The surface this binder covers runs from a helix across the strands of a sheet to the surrounding loops, mixing aromatic, aliphatic and charged side chains. It belongs to a domain of unknown function from E. rectale, one of the Clostridia, and the binder is a helical miniprotein of 73 residues. All structures and outcomes here are computed predictions about the interface, not measurements.

Target sequence: MNFKKLENNLLDMIQEQQVKIGYMSGVTRFYYPLQSLNRLLGTELTEEEMQHAMEKFSDHACDRLGKVTASSKNGRFCITLPPQASDYVHENRKPSEFLVRFIGTVARHGCTLDEVMDVFHAYSEHVHVEKTTGTGFDYLVYFEDGIPDDYRYCLSLEGEHMIYHKFTPEDYEDFGF

Starting binder: QDLETRILQFLSSRVDSEQFMNKLKELIKEMIKQGKKEKVKRRVERQMKRKKKMLADEEKKDFKELLSLIDKA

A model of the two together, with the target as the first chain:
């Protein structure tokens, strides 16, 4: 089971939040469909088997995240992290320059797609951009070679505001955009 | 960064926490005090619709709580 991949995804999401809205120590919760957890871990577990896997994940990640708890209903898991996880990210991880610039750019009133693409191109010559329809987002952007990261950035222009959601490739495929 | 942009950043966050929700409610109340109640309501409703299939039941409840806060103000 690829526990490191799940742990890194959780840490990355906490870090993204801290860049967006600042550090706040506290309990955090994350919601995953069973199929998304299976793709992250490289497994084909049932809901009950995944519940047991989350207990083993807690033992794996305890020194960094603290005691992780999980609950599920109808094939969707709620992963709960104690304040130790948010404190760990704040004290021990530095966000990438790309992430800081990207969030700073999309947060600005009047942000354009061109400004967002300038940020992507500043950190890679291998940038994919495509216009999307029927997904609730206007654009999909990502780094084709996974450098500096392999996330899928879904963007939407709503008037003069840029909105985004960052997905793992596994989550993006599972939601069927 | 204006208040509306901050609210949209909060609404797009994937991490759920009580501290986050309390801060978001503070920002929404401030926008209502500025006379922009209907504008913030539309933003919350649109984000809920966009995230519809991504949301767990607990997250849907959070959005409904925000809408109730706005309606009662």

## Trial 1: Positions 50, 51 and 56

What do Arg50Ala, Lys51Gln and Ala56Met do together? The binder's Arg50 contacts target Gly136, Phe137 and Glu158, Lys51 grazes target His165, and Ala56 rests against target Tyr31 and Arg76.

The design ranks worse than the start. The binder shifts, and although Met56 also reaches target Ser72 and Cys78, Ala50 and Gln51 hold no lasting contact. Losing the salt bridge from Arg50 to target Glu158 may matter, but no swap is isolated.

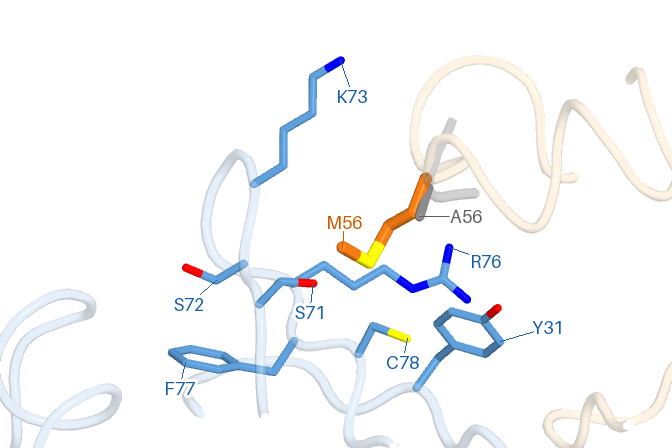
Ala56Met near target Tyr31, Arg76 and Cys78, old binder overlaid on the new pose, with the old side chain gray, the new orange and target residues blue. In every panel, a dashed line is a polar contact in that particular model; the text counts only contacts that most of the models share.

## Trial 2: Position 59

How does Glu59Asp fare, given that the binder's glutamate lies against target Tyr31?

It ranks far worse. Aspartate keeps the charge but loses that contact, probably because it is one carbon shorter.

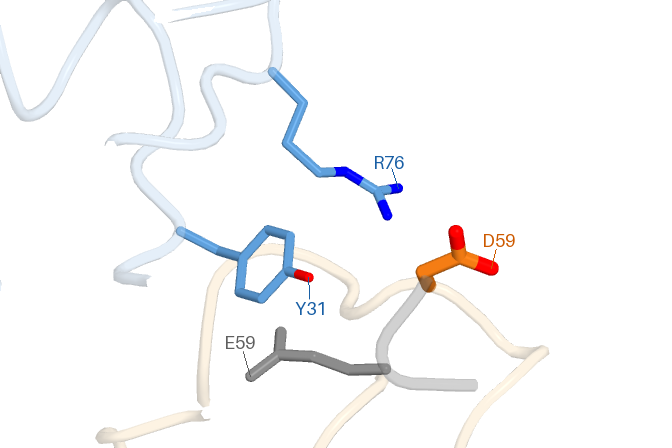
Glu59Asp beside target Tyr31 and Arg76.

## Trial 3: Position 46

What follows from Arg46Glu, in the binder's third helix, where arginine forms a salt bridge with target Glu158?

The result is a worse ranking. Glu46 finds no stable partner, and the target's like charge probably repels it.

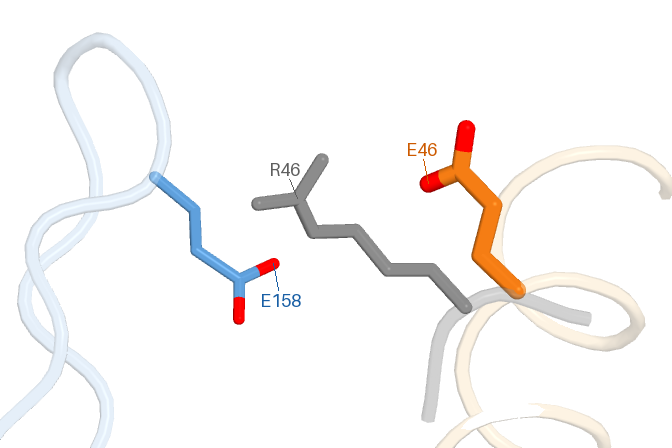
Arg46Glu with target Glu158.

## Trial 4: Position 10

Does Phe10Ile matter in the binder's first helix, where the ring leans on target Ile21?

This swap ranks worse. Isoleucine touches the same residue, so the local contacts leave the result unexplained, although some contacts elsewhere change.

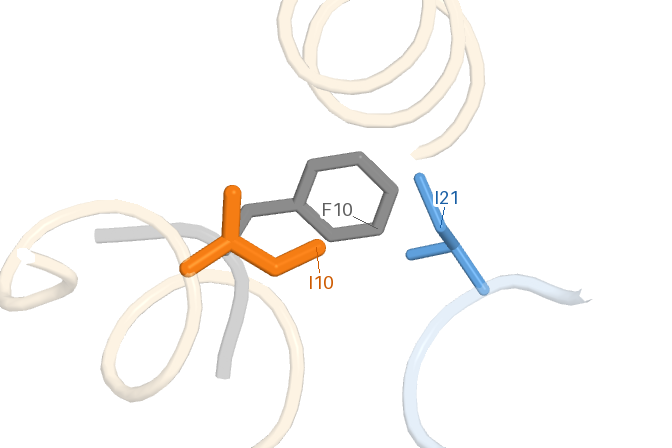
Phe10Ile next to target Ile21.

## Trial 5: Position 56

What happens with Ala56Phe, in the binder loop touching target Tyr31 and Arg76?

The design ranks worse. The ring keeps both neighbours and adds target Ser72, Lys73, Phe77 and Cys78, while binder Asp16 stops packing against Tyr31. The bulk may disturb the surrounding fit.

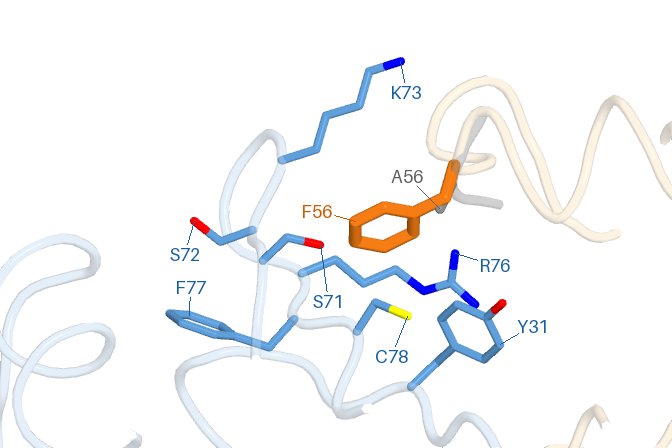
Ala56Phe among target Tyr31, Arg76 and Phe77, with the old binder overlaid on the new pose.

## Trial 6: Position 56 again

And Ala56Tyr, which puts a hydroxyl-bearing ring where alanine meets target Tyr31 and Arg76?

It too ranks worse than the start. Tyrosine retains both contacts and hydrogen-bonds to the backbone of target Tyr32, but the binder's Asp2 and Ser12 lose hydrogen bonds. Accommodating a large residue here seems to carry costs elsewhere.

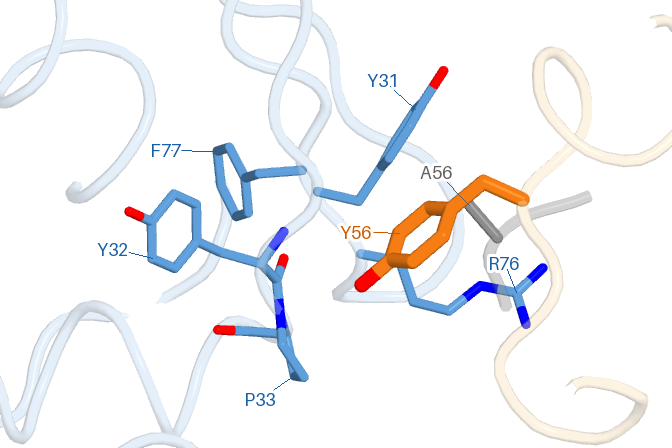
Ala56Tyr with target Tyr31, Tyr32 and Arg76.

## Trial 7: Position 9

What does Gln9Leu change? The binder's glutamine touches target Ala107, and its backbone hydrogen-bonds to target Lys20.

The swap ranks better and joins the running best. Both contacts persist, so the likely gain is chemical: nonpolar leucine suits alanine's methyl group and avoids partly burying a polar amide.

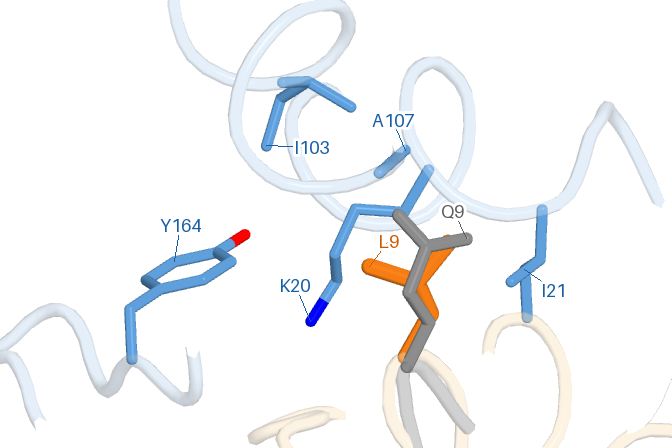
Gln9Leu near target Lys20, Ile103 and Ala107.

## Trial 8: Positions 13, 56 and 59

How do Ser13Tyr, Ala56Thr and Glu59Leu fare as a set? The binder's Ser13 hydrogen-bonds to target Gln17, Ala56 touches target Tyr31 and Arg76, and Glu59 also meets Tyr31.

Together they rank far worse than the running best. Tyr13 loses the hydrogen bond and only brushes target His165, while Thr56 and Leu59 contact just Tyr31. The lost bond, branching at 56 or the missing charge at 59 could each contribute.

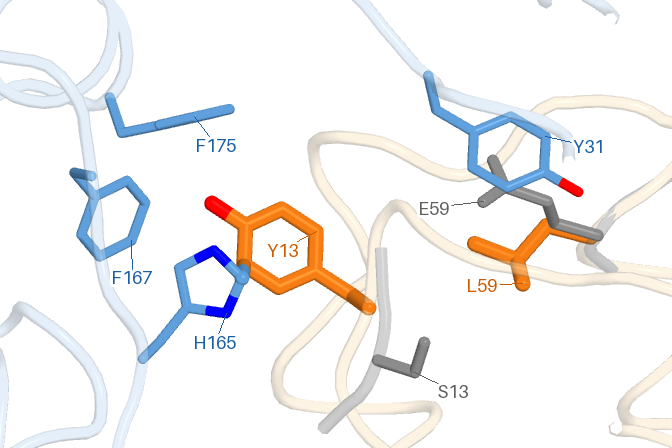
Ser13Tyr and Glu59Leu with target Tyr31 and His165, the old binder overlaid on the new pose.

## Trial 9: Position 46 again

What comes of Arg46Tyr, replacing a binder arginine paired with target Glu158?

The design ranks worse. Tyrosine makes no lasting contact with the target. Since acidic and aromatic replacements both lose the salt bridge, a long, positive side chain is probably what counts.

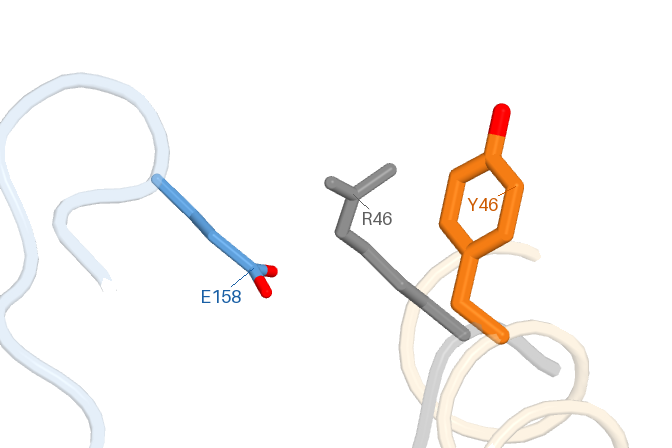
Arg46Tyr beside target Glu158.

## Trial 10: Position 54

What is the effect of Met54Phe? This binder loop residue nestles against target Phe167 and Phe175, with a backbone hydrogen bond to target Arg76.

It ranks better and is carried forward alongside Leu9. Phenylalanine keeps those contacts and adds target Phe137 and His165. A flat, rigid ring plausibly fills this aromatic patch more fully than flexible methionine.

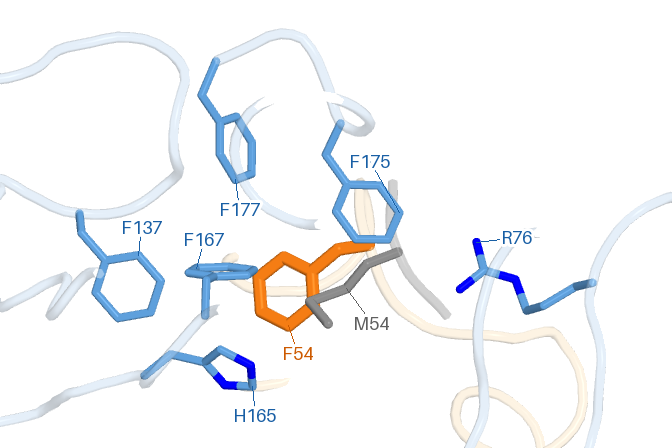
Met54Phe among target Phe137, His165, Phe167 and Phe175.

## Trial 11: Position 12

How does Ser12Tyr turn out, where the binder's serine hydrogen-bonds to target Lys20?

It ranks worse than the running best. Tyrosine lies against target Ile163 instead, and binder Val15 loses its backbone bond to target Gln17. The new packing apparently does not repay the lost polar contacts.

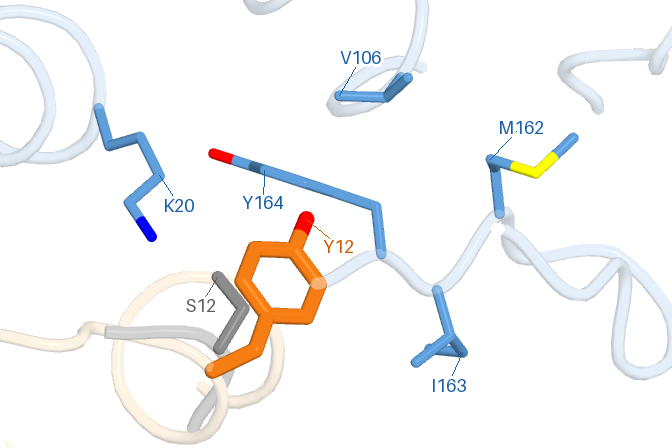
Ser12Tyr with target Lys20 and Ile163.

## Trial 12: Positions 8, 20 and 56

What about Leu8Ile, Phe20Ala and Ala56Ser? The binder's Leu8 contacts target His161 and Ile163, Phe20 meets target Ile21, and Ala56 adjoins target Tyr31 and Arg76.

The ranking is about the same, and the swaps are not kept. Ile8 and Ser56 preserve their contacts, while Ala20 only skims the target. The ring at 20 may be dispensable, though opposing effects could cancel.

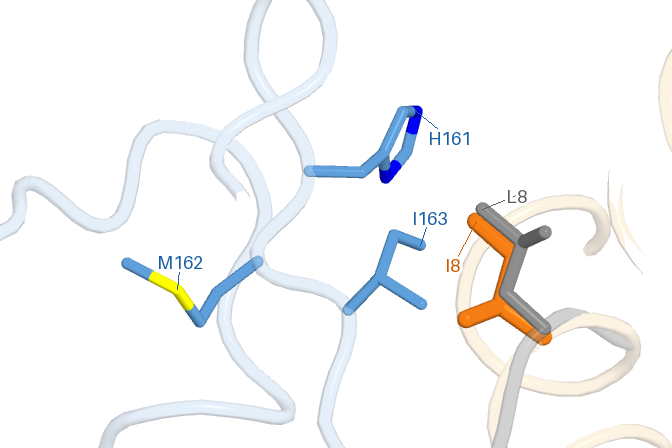
Leu8Ile beside target His161 and Ile163.

## Trial 13: Positions 16, 20 and 53

Where do Asp16Ser, Phe20Lys and Lys53Arg lead? The binder's Asp16 touches and hydrogen-bonds to target Arg29 and Tyr31, and Phe20 meets target Ile21. Binder Lys53 bonds to the backbone of target Phe175 and rests on Phe177.

The trio ranks better, and all three enter the running best. Ser16 keeps the backbone pairing with Arg29 but releases Tyr31, and binder Lys20 still touches Ile21. Arg53 adds hydrogen bonds to the backbones of target Gly134 and Gly176. Arginine's multiple donors offer a plausible explanation, but no single swap can take the credit.

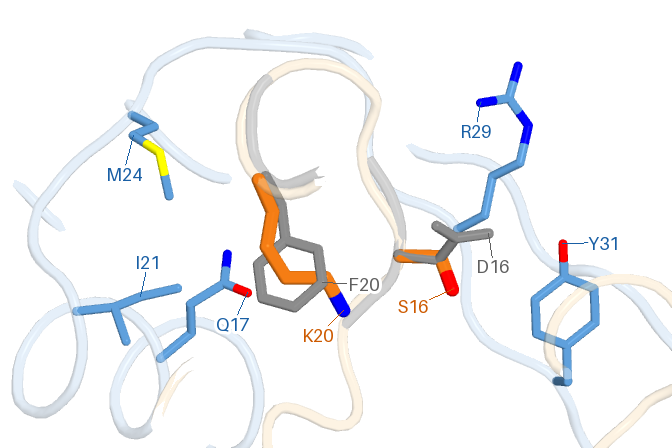
Asp16Ser and Phe20Lys with target Ile21, Arg29 and Tyr31.

## Trial 14: Position 47

What does Gln47Val do, where the binder's glutamine hydrogen-bonds to target Glu158?

The ranking hardly moves, and glutamine stays. Valine has no persistent target contact, which suggests the bond adds little where three binder arginines already engage Glu158.

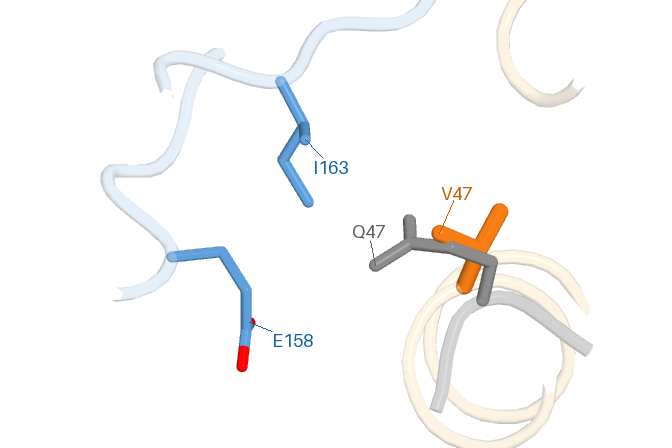
Gln47Val near target Glu158 and Ile163.

## Trial 15: Position 18

How does Glu18Asp fare in the binder's second helix, where glutamate has no regular target partner?

It ranks about level with the running best and is not retained. Aspartate forms a salt bridge with target Arg29, whose benefit may be offset by the cost of shedding water.

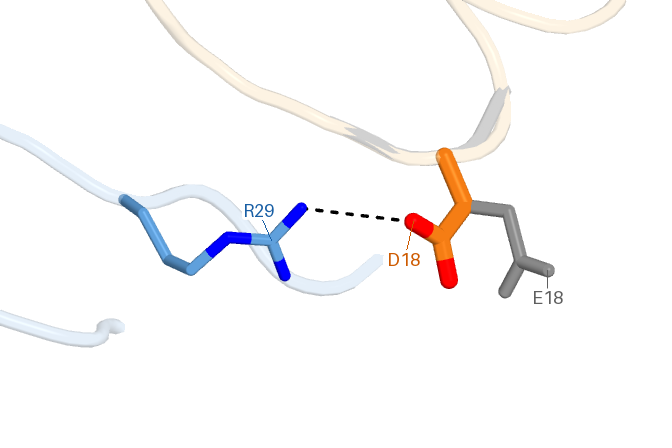
Glu18Asp with target Arg29.

## What does this target want from a binder?

The overall best design carries Gln9Leu, Asp16Ser, Phe20Lys, Lys53Arg and Met54Phe. It ranks far better than the start, and its interface is predicted with confidence.

Final binder: QDLETRILLFLSSRVSSEQKMNKLKELIKEMIKQGKKEKVKRRVERQMKRKKRFLADEEKKDFKELLSLIDKA

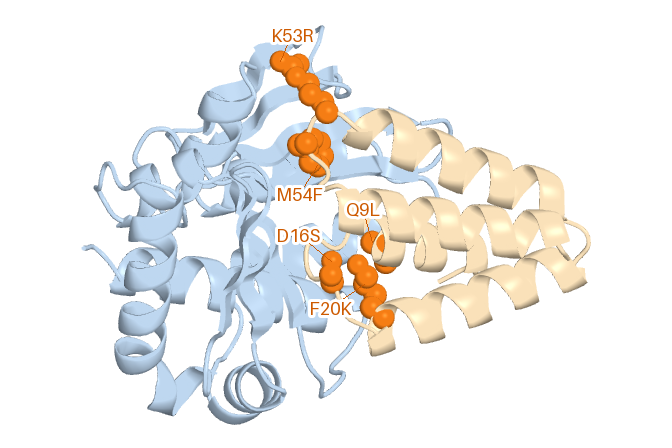
The final complex, target pale blue and binder pale orange, with side chains that differ from the start as orange spheres.

The predictions favor leucine at binder position 9, against target Ala107, and phenylalanine at 54, in the aromatic patch around target Phe167 and Phe175. They also favor keeping the binder's Phe10 by target Ile21, Arg46 opposite target Glu158, Glu59 against target Tyr31, and a small hydrogen-bonding residue at 12. Binder Ser16, Lys20 and Arg53 are supported only as a group, and the case for keeping Ser13 and Arg50 likewise rests on combined swaps.

The predictions argue against bulk at binder position 56, shortening the glutamate at 59, and removing the positive charge at 46. Extra contacts alone are a poor guide here: the favored side chains appear to match the local chemistry while leaving the surrounding interface largely intact.